# Notebook: a two-helix minibinder on DNA recombination-mediator protein A

The target is DNA recombination-mediator protein A from Sphingobacteriaceae, possibly a single domain of it. Proteins of this family bind single-stranded DNA and help load the recombinase RecA onto it.

Target sequence: MTIGITGHQKLPDGSGLEWLRGGLISGIKDFKSIIYAYSSLAVGADQLFAKTVLQMSIDLIAVIPCLHYEKTFKGADQNSYFEMLSKCKTIETLDFSEPSEVAFFSAGKQVVVKSDVLFAIWDGNQAKGLGGTGDVVQYALSLKKTVVHLNPISRMKIIHN

Starting minibinder, the first reference: QQRATTLDFRGLKALLARLARLARRRARRSGGEDDDEEDEEFRRLLQEFLREFRREVRRQRRR

A model of the two together, with the target as the first chain:
Amino acid sequence: MTIGITGHQKLPDGSGLEWLRGGLISGIKDFKSIIYAYSSLAVGADQLFAKTVLQMSIDLIAVIPCLHYEKTFKGADQNSYFEMLSKCKTIETLDFSEPSEVAFFSAGKQVVVKSDVLFAIWDGNQAKGLGGTGDVVQYALSLKKTVVHLNPISRMKIIHN
Amino acid sequence: QQRATTLDFRGLKALLARLARLARRRARRSGGEDDDEEDEEFRRLLQEFLREFRREVRRQRRR
Repeated sequence: MTIGITGHQKLPDGSGLEWLRGGLISGIKDFKSIIYAYSSLAVGADQLFAKTVLQMSIDLIAVIPCLHYEKTFKGADQNSYFEMLSKCKTIETLDFSEPSEVAFFSAGKQVVVKSDVLFAIWDGNQAKGLGGTGDVVQYALSLKKTVVHLNPISRMKIIHN
Repeated sequence: QQRATTLDFRGLKALLARLARLARRRARRSGGEDDDEEDEEFRRLLQEFLREFRREVRRQRRR
């Protein structure tokens, strides 16, 4: 089976971050025979998930939304992006020439399509723009994918089938 | 429907590994330490990687 990630780019610090780490590890262990994990390696949820699955020895596949995606990362975040990219089993890239909300949403939808189970680090609020975390979760539910919702505000894990 | 292209990056592996090593070294530098030569090497390798990455994307799409 395969797993994937969607979630916020701004994550809590301290105990909230530790809760998210524990929730990811625990949630991933609930599923057996995981062959691939999919992430677009964005700052926040995507990279936390990527680091977690690599530490669990799960093969990571990058879903890169566009050319020039590396230019959206700043400072240490760009270093982290390339480090994780170097550890991927393979790279999938979408046919967009530059960063955009449409490219990012399309990458989120590709992650959903490739995944049997979607992990969502999501506060439960409606997306402010096109292709936010809520839009990706709604897309996954419309395809009847299993969603493991980790809410960093309530600190609750809920599984939607 | 947006196409996803899977890259065969065995030919890019050495460049990406070198770039990732430099990225890790740069990340380990505490905030007051400059290394212009290391940053220049990172920039040069990044440009080389991006050229080969784009070439590989085009090659896979012609299949």

Structures and rankings here are a model's computed expectations; nothing has been measured, and whether any of these designs binds is unknown.

The site combines a strand, target Thr90 to Leu94, with a helix that presents Phe82, Glu83, Leu85 and Ser86. Around them lie the loop residues Leu67, His68, Asp95 and Phe96, acidic Glu70, and a further helix with Ser106, Lys109 and Gln110. The binder lays a short strand beside the target strand, then packs two helices over the rest. Each mutant is compared with the reference, which changes only when a mutant ranks better.

## The target strand and the Phe82 helix

The first mutant is p.Phe9Arg + p.Arg61Ile. In the reference, Phe9 begins helix 1 and packs on target Lys89, Thr90 and Ile91. Arg61, late in helix 2, hydrogen-bonds to the backbone of Leu94 and forms a salt bridge with Asp95.

The modelled interface deteriorates severely, and the reference stays. The model no longer settles on a placement for the binder, so neither new residue has contacts to interpret. Placing a charge where Phe9 met Ile91 may hurt, but the pair cannot be separated.

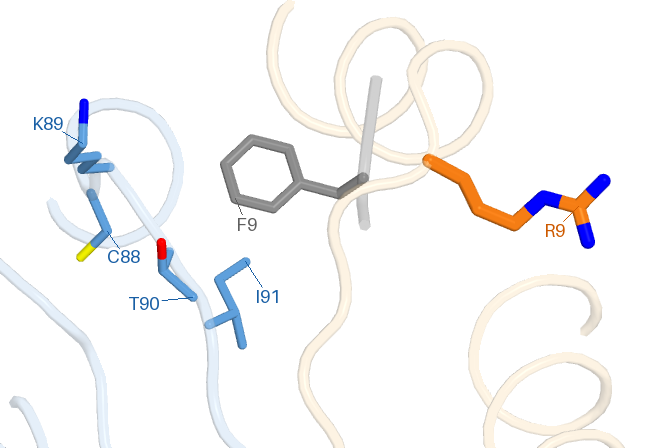
Close-up of p.Phe9Arg with target Cys88, Lys89, Thr90 and Ile91; the old side chain is gray, the new one orange and the target's residues blue. Each close-up shows one of several predicted models, with close polar atoms joined by dashes; the text goes by what most predictions agree on, which may be fewer bonds.

The next mutant is p.Ala20Val, in the middle of helix 1. Ala20 sits near target Phe82, Glu83 and Ser86 but makes little contact with them.

This mutant ranks better and becomes the reference. Val20 packs on Phe82 and Glu83, and binder Leu16 now reaches Phe82 too. Some contacts disappear: Gln2 with Leu94, Arg26 with Asn79, and Phe42 with Phe82. The likely benefit is extra nonpolar bulk against the aromatic ring.

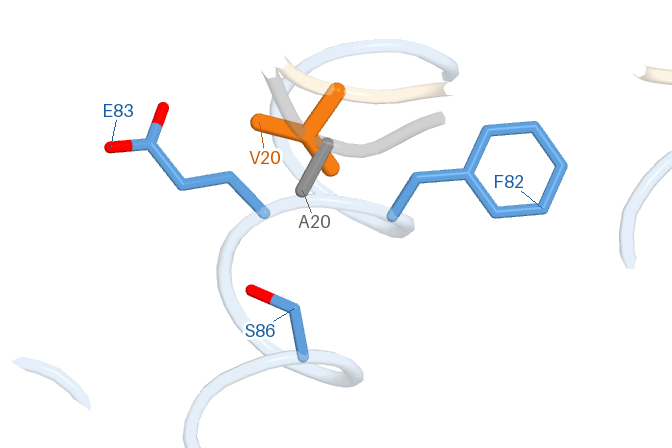
Close-up of p.Ala20Val with target Phe82, Glu83 and Ser86.

In p.Leu7Ala, the edit falls in the loop just before helix 1. Leu7 pairs backbone to backbone with target Ile91, while its side chain packs on Ile91 and Thr93.

The mutant ranks far worse, so the reference is unchanged. The predicted placement becomes unreliable and Ala7 has no dependable contacts. Alanine can still offer its backbone, so the missing nonpolar bulk is the probable cause.

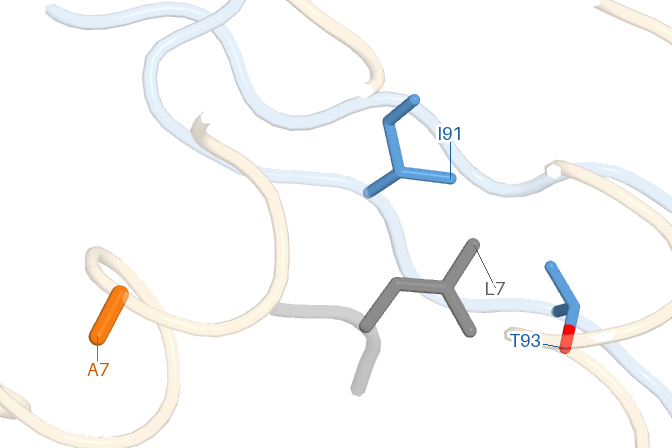
Close-up of p.Leu7Ala, laid onto the earlier design's pose, with target Ile91 and Thr93.

Now p.Arg61Leu, in helix 2. Arg61 hydrogen-bonds to the backbone of target Leu94 and pairs its charge with Asp95.

The modelled interface again deteriorates badly, and the edit is dropped. Leu61 still packs on Asp95, but the hydrogen bond and salt bridge are gone. Elsewhere, binder Arg54 gains a hydrogen bond to His68 and a salt bridge with Glu70, though it also comes close to the like charge of Lys71. Losing the partner for Asp95 may contribute; this single edit does not show that a charge is essential here.

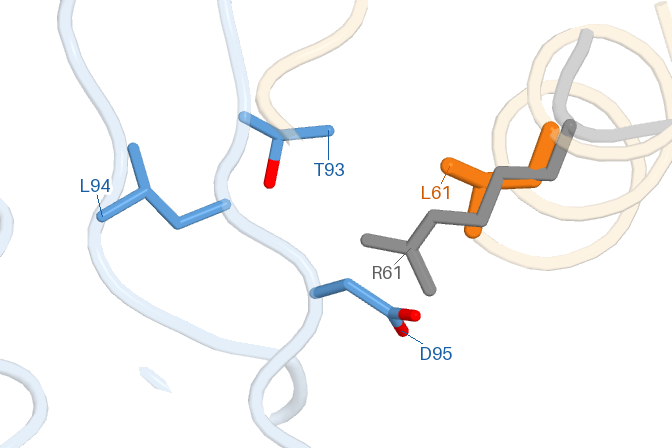
Close-up of p.Arg61Leu with target Thr93, Leu94 and Asp95.

The mutant p.Leu19His changes a helix 1 residue that packs on target Phe82.

It ranks far worse, and the reference stands. His19 still packs on Phe82, so the contacts alone do not account for the size of the drop. A more polar side chain may simply suit this nonpolar spot poorly.

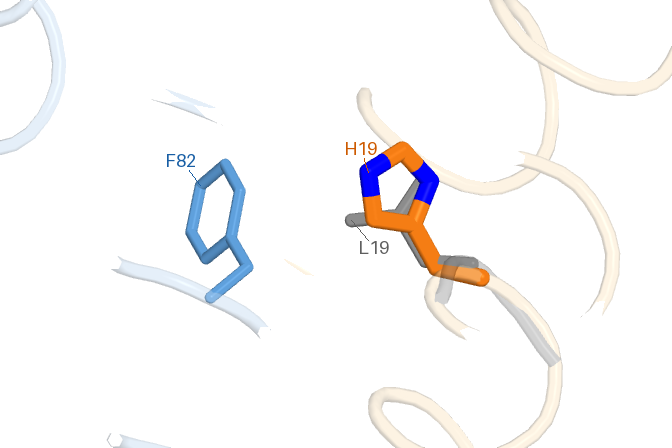
Close-up of p.Leu19His with target Phe82.

## Strand pairing and the middle of helix 2

Next comes p.Thr5Val, in the binder's short strand. Thr5 forms a backbone-to-backbone hydrogen bond with target Thr93.

The predicted ranking is better, and Val5 joins the reference. The backbone pairing survives, Thr6 now packs on Thr90, and the Arg61 side chain hydrogen-bonds to the backbone of Thr93. Val5 itself gains no side-chain contact, so the reason is unclear; dropping a hydroxyl that had no listed partner may help.

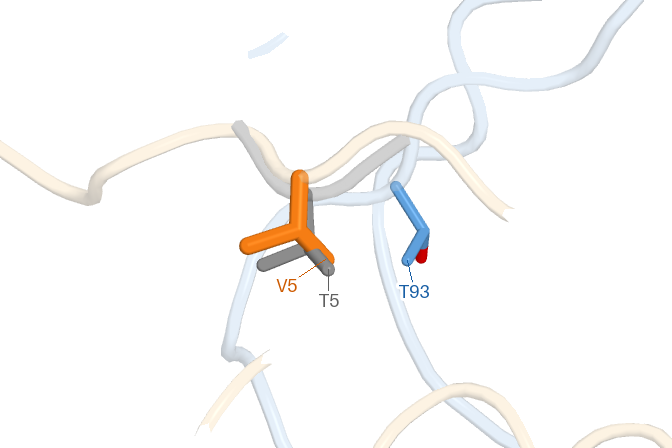
Close-up of p.Thr5Val with target Thr93.

The following mutant joins two edits, p.Leu16His + p.Phe53Trp. Leu16, in helix 1, packs on target Phe82, Leu85 and Ser86. Phe53, in helix 2, lies near Ile64, Leu67, Ile91 and Thr93 without firm contact.

The modelled interface deteriorates severely, and neither edit is kept. With no dependable placement, the new side chains cannot be read in detail. Polar histidine in place of leucine is a plausible contributor, but the larger Trp53 could share the blame.

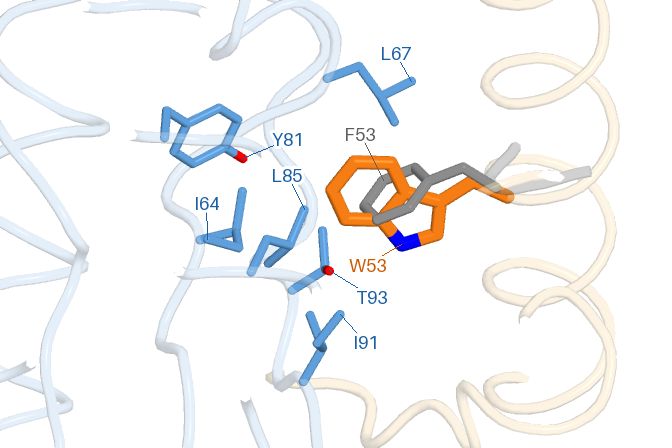
Close-up of p.Phe53Trp with target Ile64, Leu67, Tyr81, Leu85, Ile91 and Thr93.

At the same helix 2 position, p.Phe53Tyr changes only the one residue, adding a hydroxyl to a ring that lies near Ile64, Leu67, Ile91 and Thr93.

This mutant ranks worse, and Phe53 stays. Tyr53 packs on Leu67 and hydrogen-bonds to Thr93, while Arg54 gains contacts with Leu67 and His68. Against that, Ala4 loses Gln110, Leu7 loses its packing on Thr93, and Arg61 loses its hydrogen bond to the Thr93 backbone. The added polarity may not repay those losses.

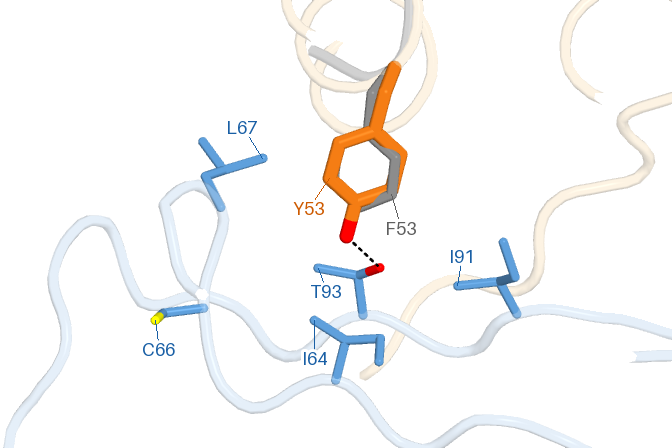
Close-up of p.Phe53Tyr with target Ile64, Cys66, Leu67, Ile91 and Thr93.

The mutant p.Leu7Ile + p.Ala23Ser returns to the loop and helix 1. The backbone of Leu7 hydrogen-bonds to target Thr90 and pairs with Ile91, and its side chain packs on Ile91 and Thr93. Ala23 only grazes Asn79.

The outcome is far worse, leaving the reference as it was. Ile7 keeps its pairing with Ile91 and its packing, but not the bond to Thr90; Ser23 remains marginal. Thr6 loses Thr90, and both Leu16 and Phe49 lose Phe82. The changed shape at position 7 may matter, yet the two edits are not isolated.

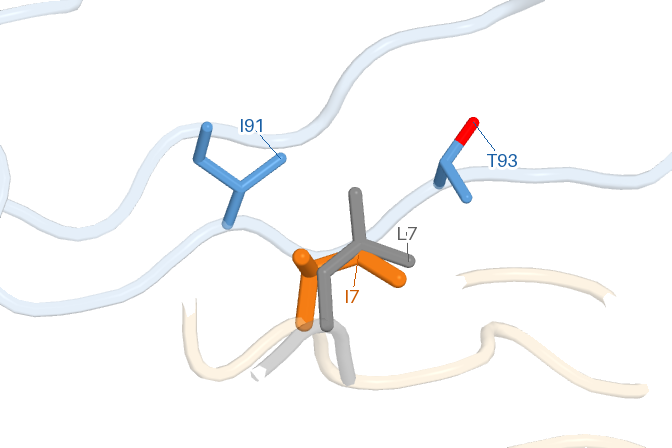
Close-up of p.Leu7Ile with target Ile91 and Thr93.

## Helix 1, helix 2 and the leading loop

In p.Leu16Ile, the edited residue packs on target Phe82, Leu85 and Ser86.

The ranking is essentially level, so Leu16 is retained. Ile16 holds Leu85 and Ser86 but gives up Phe82. Around it, Phe49 reaches Glu70, Phe53 reaches Ile64, and Leu50 trades Glu70 for His68; Thr6 loses Thr90 and Arg61 its hydrogen bond to Thr93. Both side chains are nonpolar and equal in size, which probably explains the small effect.

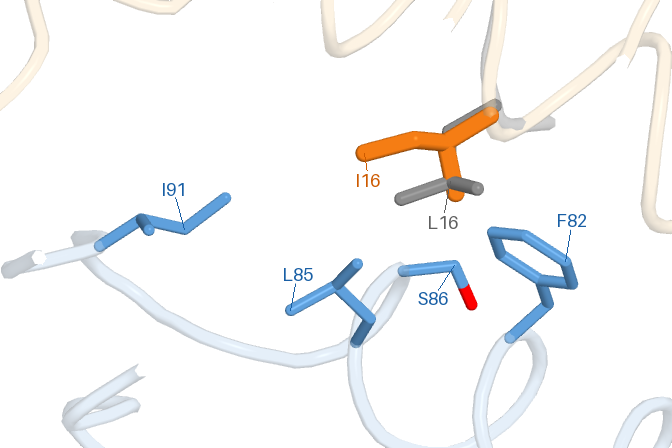
Close-up of p.Leu16Ile with target Phe82, Leu85, Ser86 and Ile91.

The next mutant is p.Gln1Arg + p.Phe49Trp. Gln1, in the leading loop, has no lasting target contact; Phe49, in helix 2, packs on Phe82.

Nothing much changes in the predicted ranking, and the reference remains. Arg1 is still without a partner. Trp49 packs on both Phe82 and Leu85, Leu50 gains His68 and Arg54 gains Leu67, but Arg61 loses its hydrogen bond to Thr93. Another large aromatic appears tolerable at position 49, with the caveat that two edits came together.

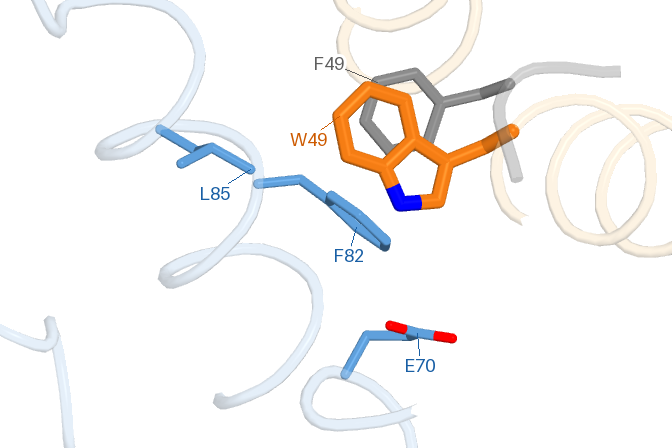
Close-up of p.Phe49Trp with target Glu70, Phe82 and Leu85.

Now p.Gln2Pro + p.Arg61Met. Gln2, in the leading loop, packs on target Asp95 and Phe96. Arg61 hydrogen-bonds to the Thr93 backbone, packs on Asp95 and forms a salt bridge with it.

The modelled interface improves, and both edits enter the reference. Pro2 packs on Phe96 and Ser106, Met61 on Leu94 and Asp95. Arg3 gains backbone-to-backbone pairing with Asp95, and Val57 packs on Leu67. Nonpolar contact may offset the lost charge pair, but credit cannot be divided between the edits. Position 61 evidently does not need a charge in every context.

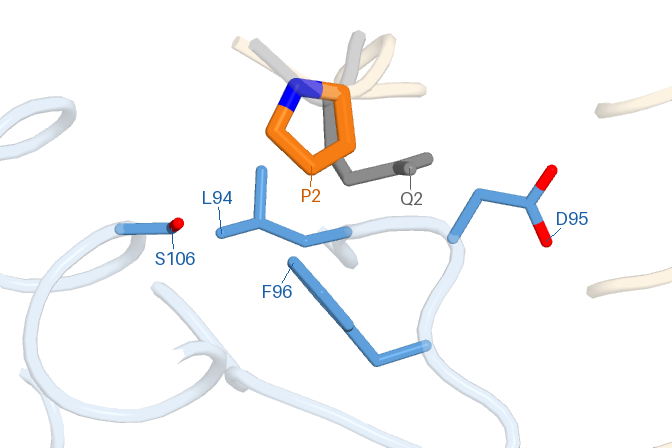
Close-up of p.Gln2Pro with target Leu94, Asp95, Phe96 and Ser106.

The mutant p.Leu16Ala + p.Phe53Tyr revisits two helix positions. Leu16 packs on target Phe82, Leu85 and Ser86; Phe53 now packs on Ile91.

It ranks far worse, and neither edit is carried forward. Ala16 keeps only Ser86, and Tyr53 exchanges its packing on Ile91 for a hydrogen bond to Thr93. Phe9 and Phe49 shift onto Leu85, with Phe9 also on Ser86, while Ala4 loses Gln110. Lost nonpolar bulk at position 16 is a likely part of the harm, though Tyr53 may add to it.

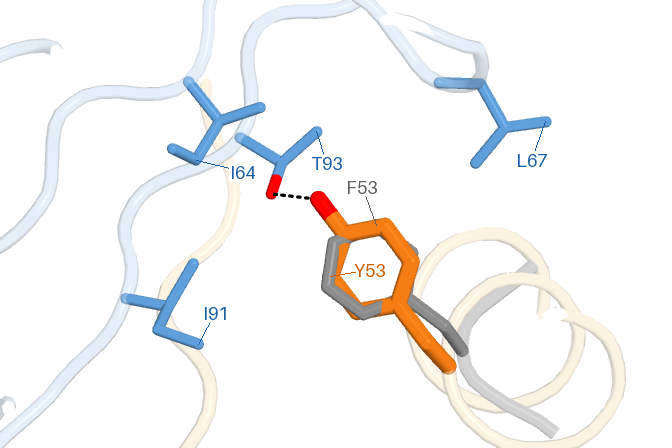
Close-up of p.Phe53Tyr in this double mutant with target Ile64, Leu67, Ile91 and Thr93.

## The chain ends and the helix crossing

The edit p.Arg63Gln alters the binder's last residue, which has no lasting contact with the target.

The mutant ranks about the same, so Arg63 stays. Gln63 is equally without a partner, and removing a charge this far from the target would be expected to matter little.

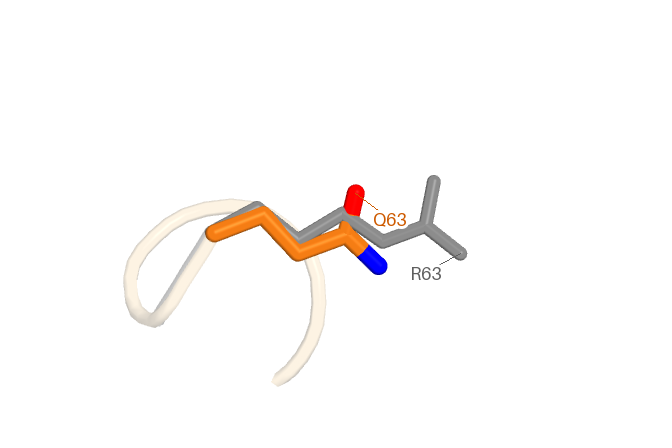
Close-up of p.Arg63Gln, with no target residue close enough to be drawn.

At the other end, p.Gln1Leu changes a loop residue that lies near target Ser106, Lys109 and Gln110 without holding them firmly.

The predicted interface is practically unchanged, and Gln1 is kept. Leu1 does pack on Lys109 and Val113, but this added contact at the edge brings no visible gain.

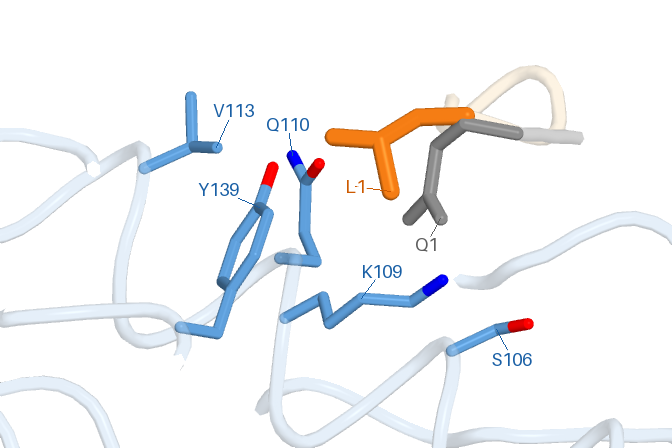
Close-up of p.Gln1Leu with target Ser106, Lys109, Gln110, Val113 and Tyr139.

The mutant p.Val20Tyr + p.Met61Phe enlarges one residue in each helix. Val20 packs on target Phe82 and Glu83, and Met61 on Leu94 and Asp95.

The modelled interface deteriorates sharply, and the reference holds. Tyr20 actually touches more, reaching Asn79, Phe82 and Glu83, whereas Phe61 keeps only Asp95. Arg24 gains a backbone hydrogen bond to Asn79, Phe42 gains Phe82 and Leu46 gains Glu70. But Pro2 loses Ser106, Arg3 its pairing with Asp95, and Phe9 its packing on Ile91. Excess bulk may push the binder out of register, through either edit or both.

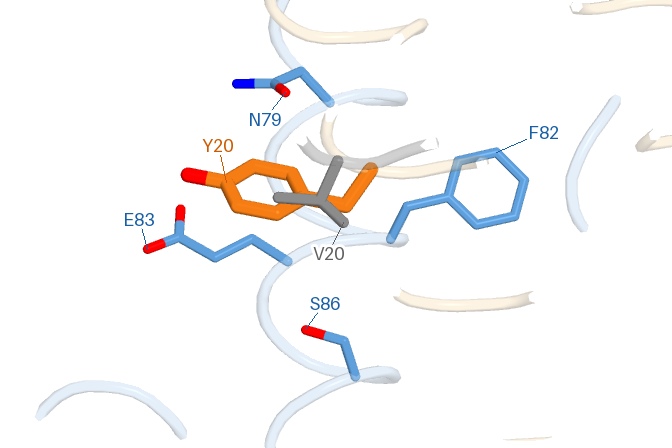
Close-up of p.Val20Tyr with target Asn79, Phe82, Glu83 and Ser86.

In p.Arg3Lys, the edited loop residue meets the target through its backbone, pairing with the backbone of Asp95.

The ranking stays level, and Arg3 is retained. Lys3 makes the same backbone pairing. As the positive charge is also preserved, a small effect is unsurprising.

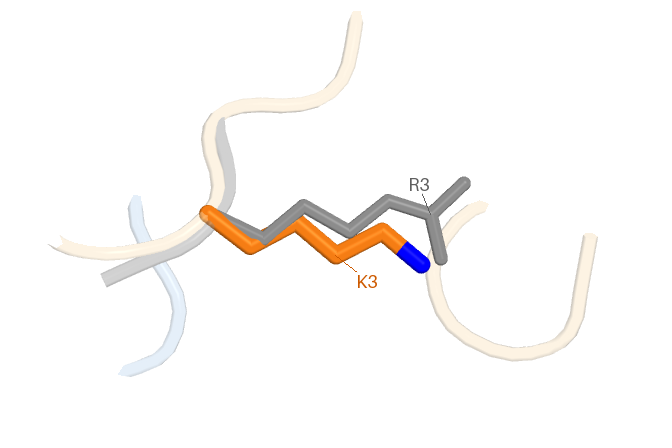
Close-up of p.Arg3Lys, with no target residue close enough to be drawn.

The mutant p.Arg24Lys + p.Leu46Lys places lysine in both helices. Arg24 forms a salt bridge with target Glu83, and Leu46 packs on Phe82.

This mutant ranks better and becomes the reference. Lys24 keeps the salt bridge. Lys46 still packs on Phe82 and adds a hydrogen bond to Gln78, while Arg54 gains packing on His68. A long side chain that offers both nonpolar length and a polar end may suit position 46, although the two edits were not tried apart.

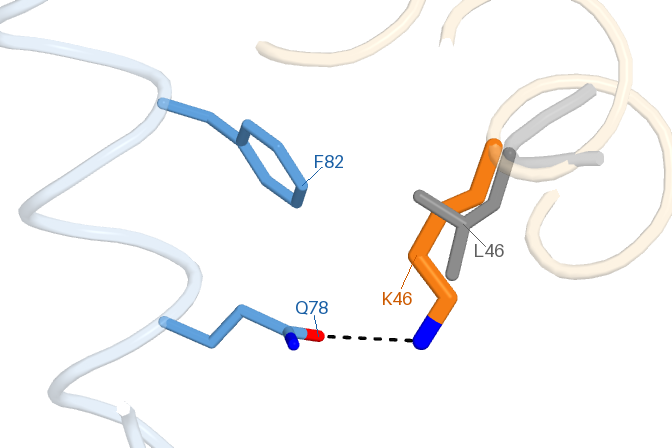
Close-up of p.Leu46Lys with target Gln78 and Phe82.

## The best design and what this target wants

The last reference is the best overall and ranks far better than the start. It carries p.Gln2Pro, p.Thr5Val, p.Ala20Val, p.Arg24Lys, p.Leu46Lys and p.Arg61Met.

Final design: QPRAVTLDFRGLKALLARLVRLAKRRARRSGGEDDDEEDEEFRRLKQEFLREFRREVRRQMRR

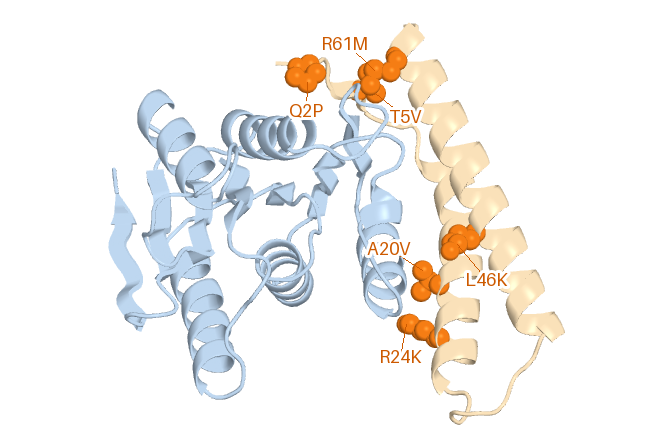
The whole final complex, target pale blue and binder pale orange, with the side chains that differ from the start as orange spheres.

The predictions favor a binder that pairs with the target strand and covers Phe82 with nonpolar side chains. Leucine is the best choice tried at position 7, beside Ile91 and Thr93: alanine fares far worse, as does isoleucine when combined with p.Ala23Ser. Position 16 wants nonpolar bulk, with leucine and isoleucine about equal. Leucine outranks histidine at 19, and valine outranks alanine at 20; tyrosine at 20 is discouraged only within a double mutant.

In helix 2, phenylalanine is preferred over tyrosine at 53, and a large aromatic seems to serve at 49. Near polar or charged target residues, a positive charge at 24 can meet Glu83, and lysine at 46 can combine contact with Phe82 and a bond to Gln78. Position 61 depends on context: leucine fails where arginine was working, yet methionine is accepted alongside Pro2. Valine suits position 5 in the strand, while the edits tried at positions 1, 3 and 63 change little.

What to avoid, on these predictions, is shrinking or adding polarity to the residues that cover Ile91 and Phe82, and assuming that more contacts mean a better interface.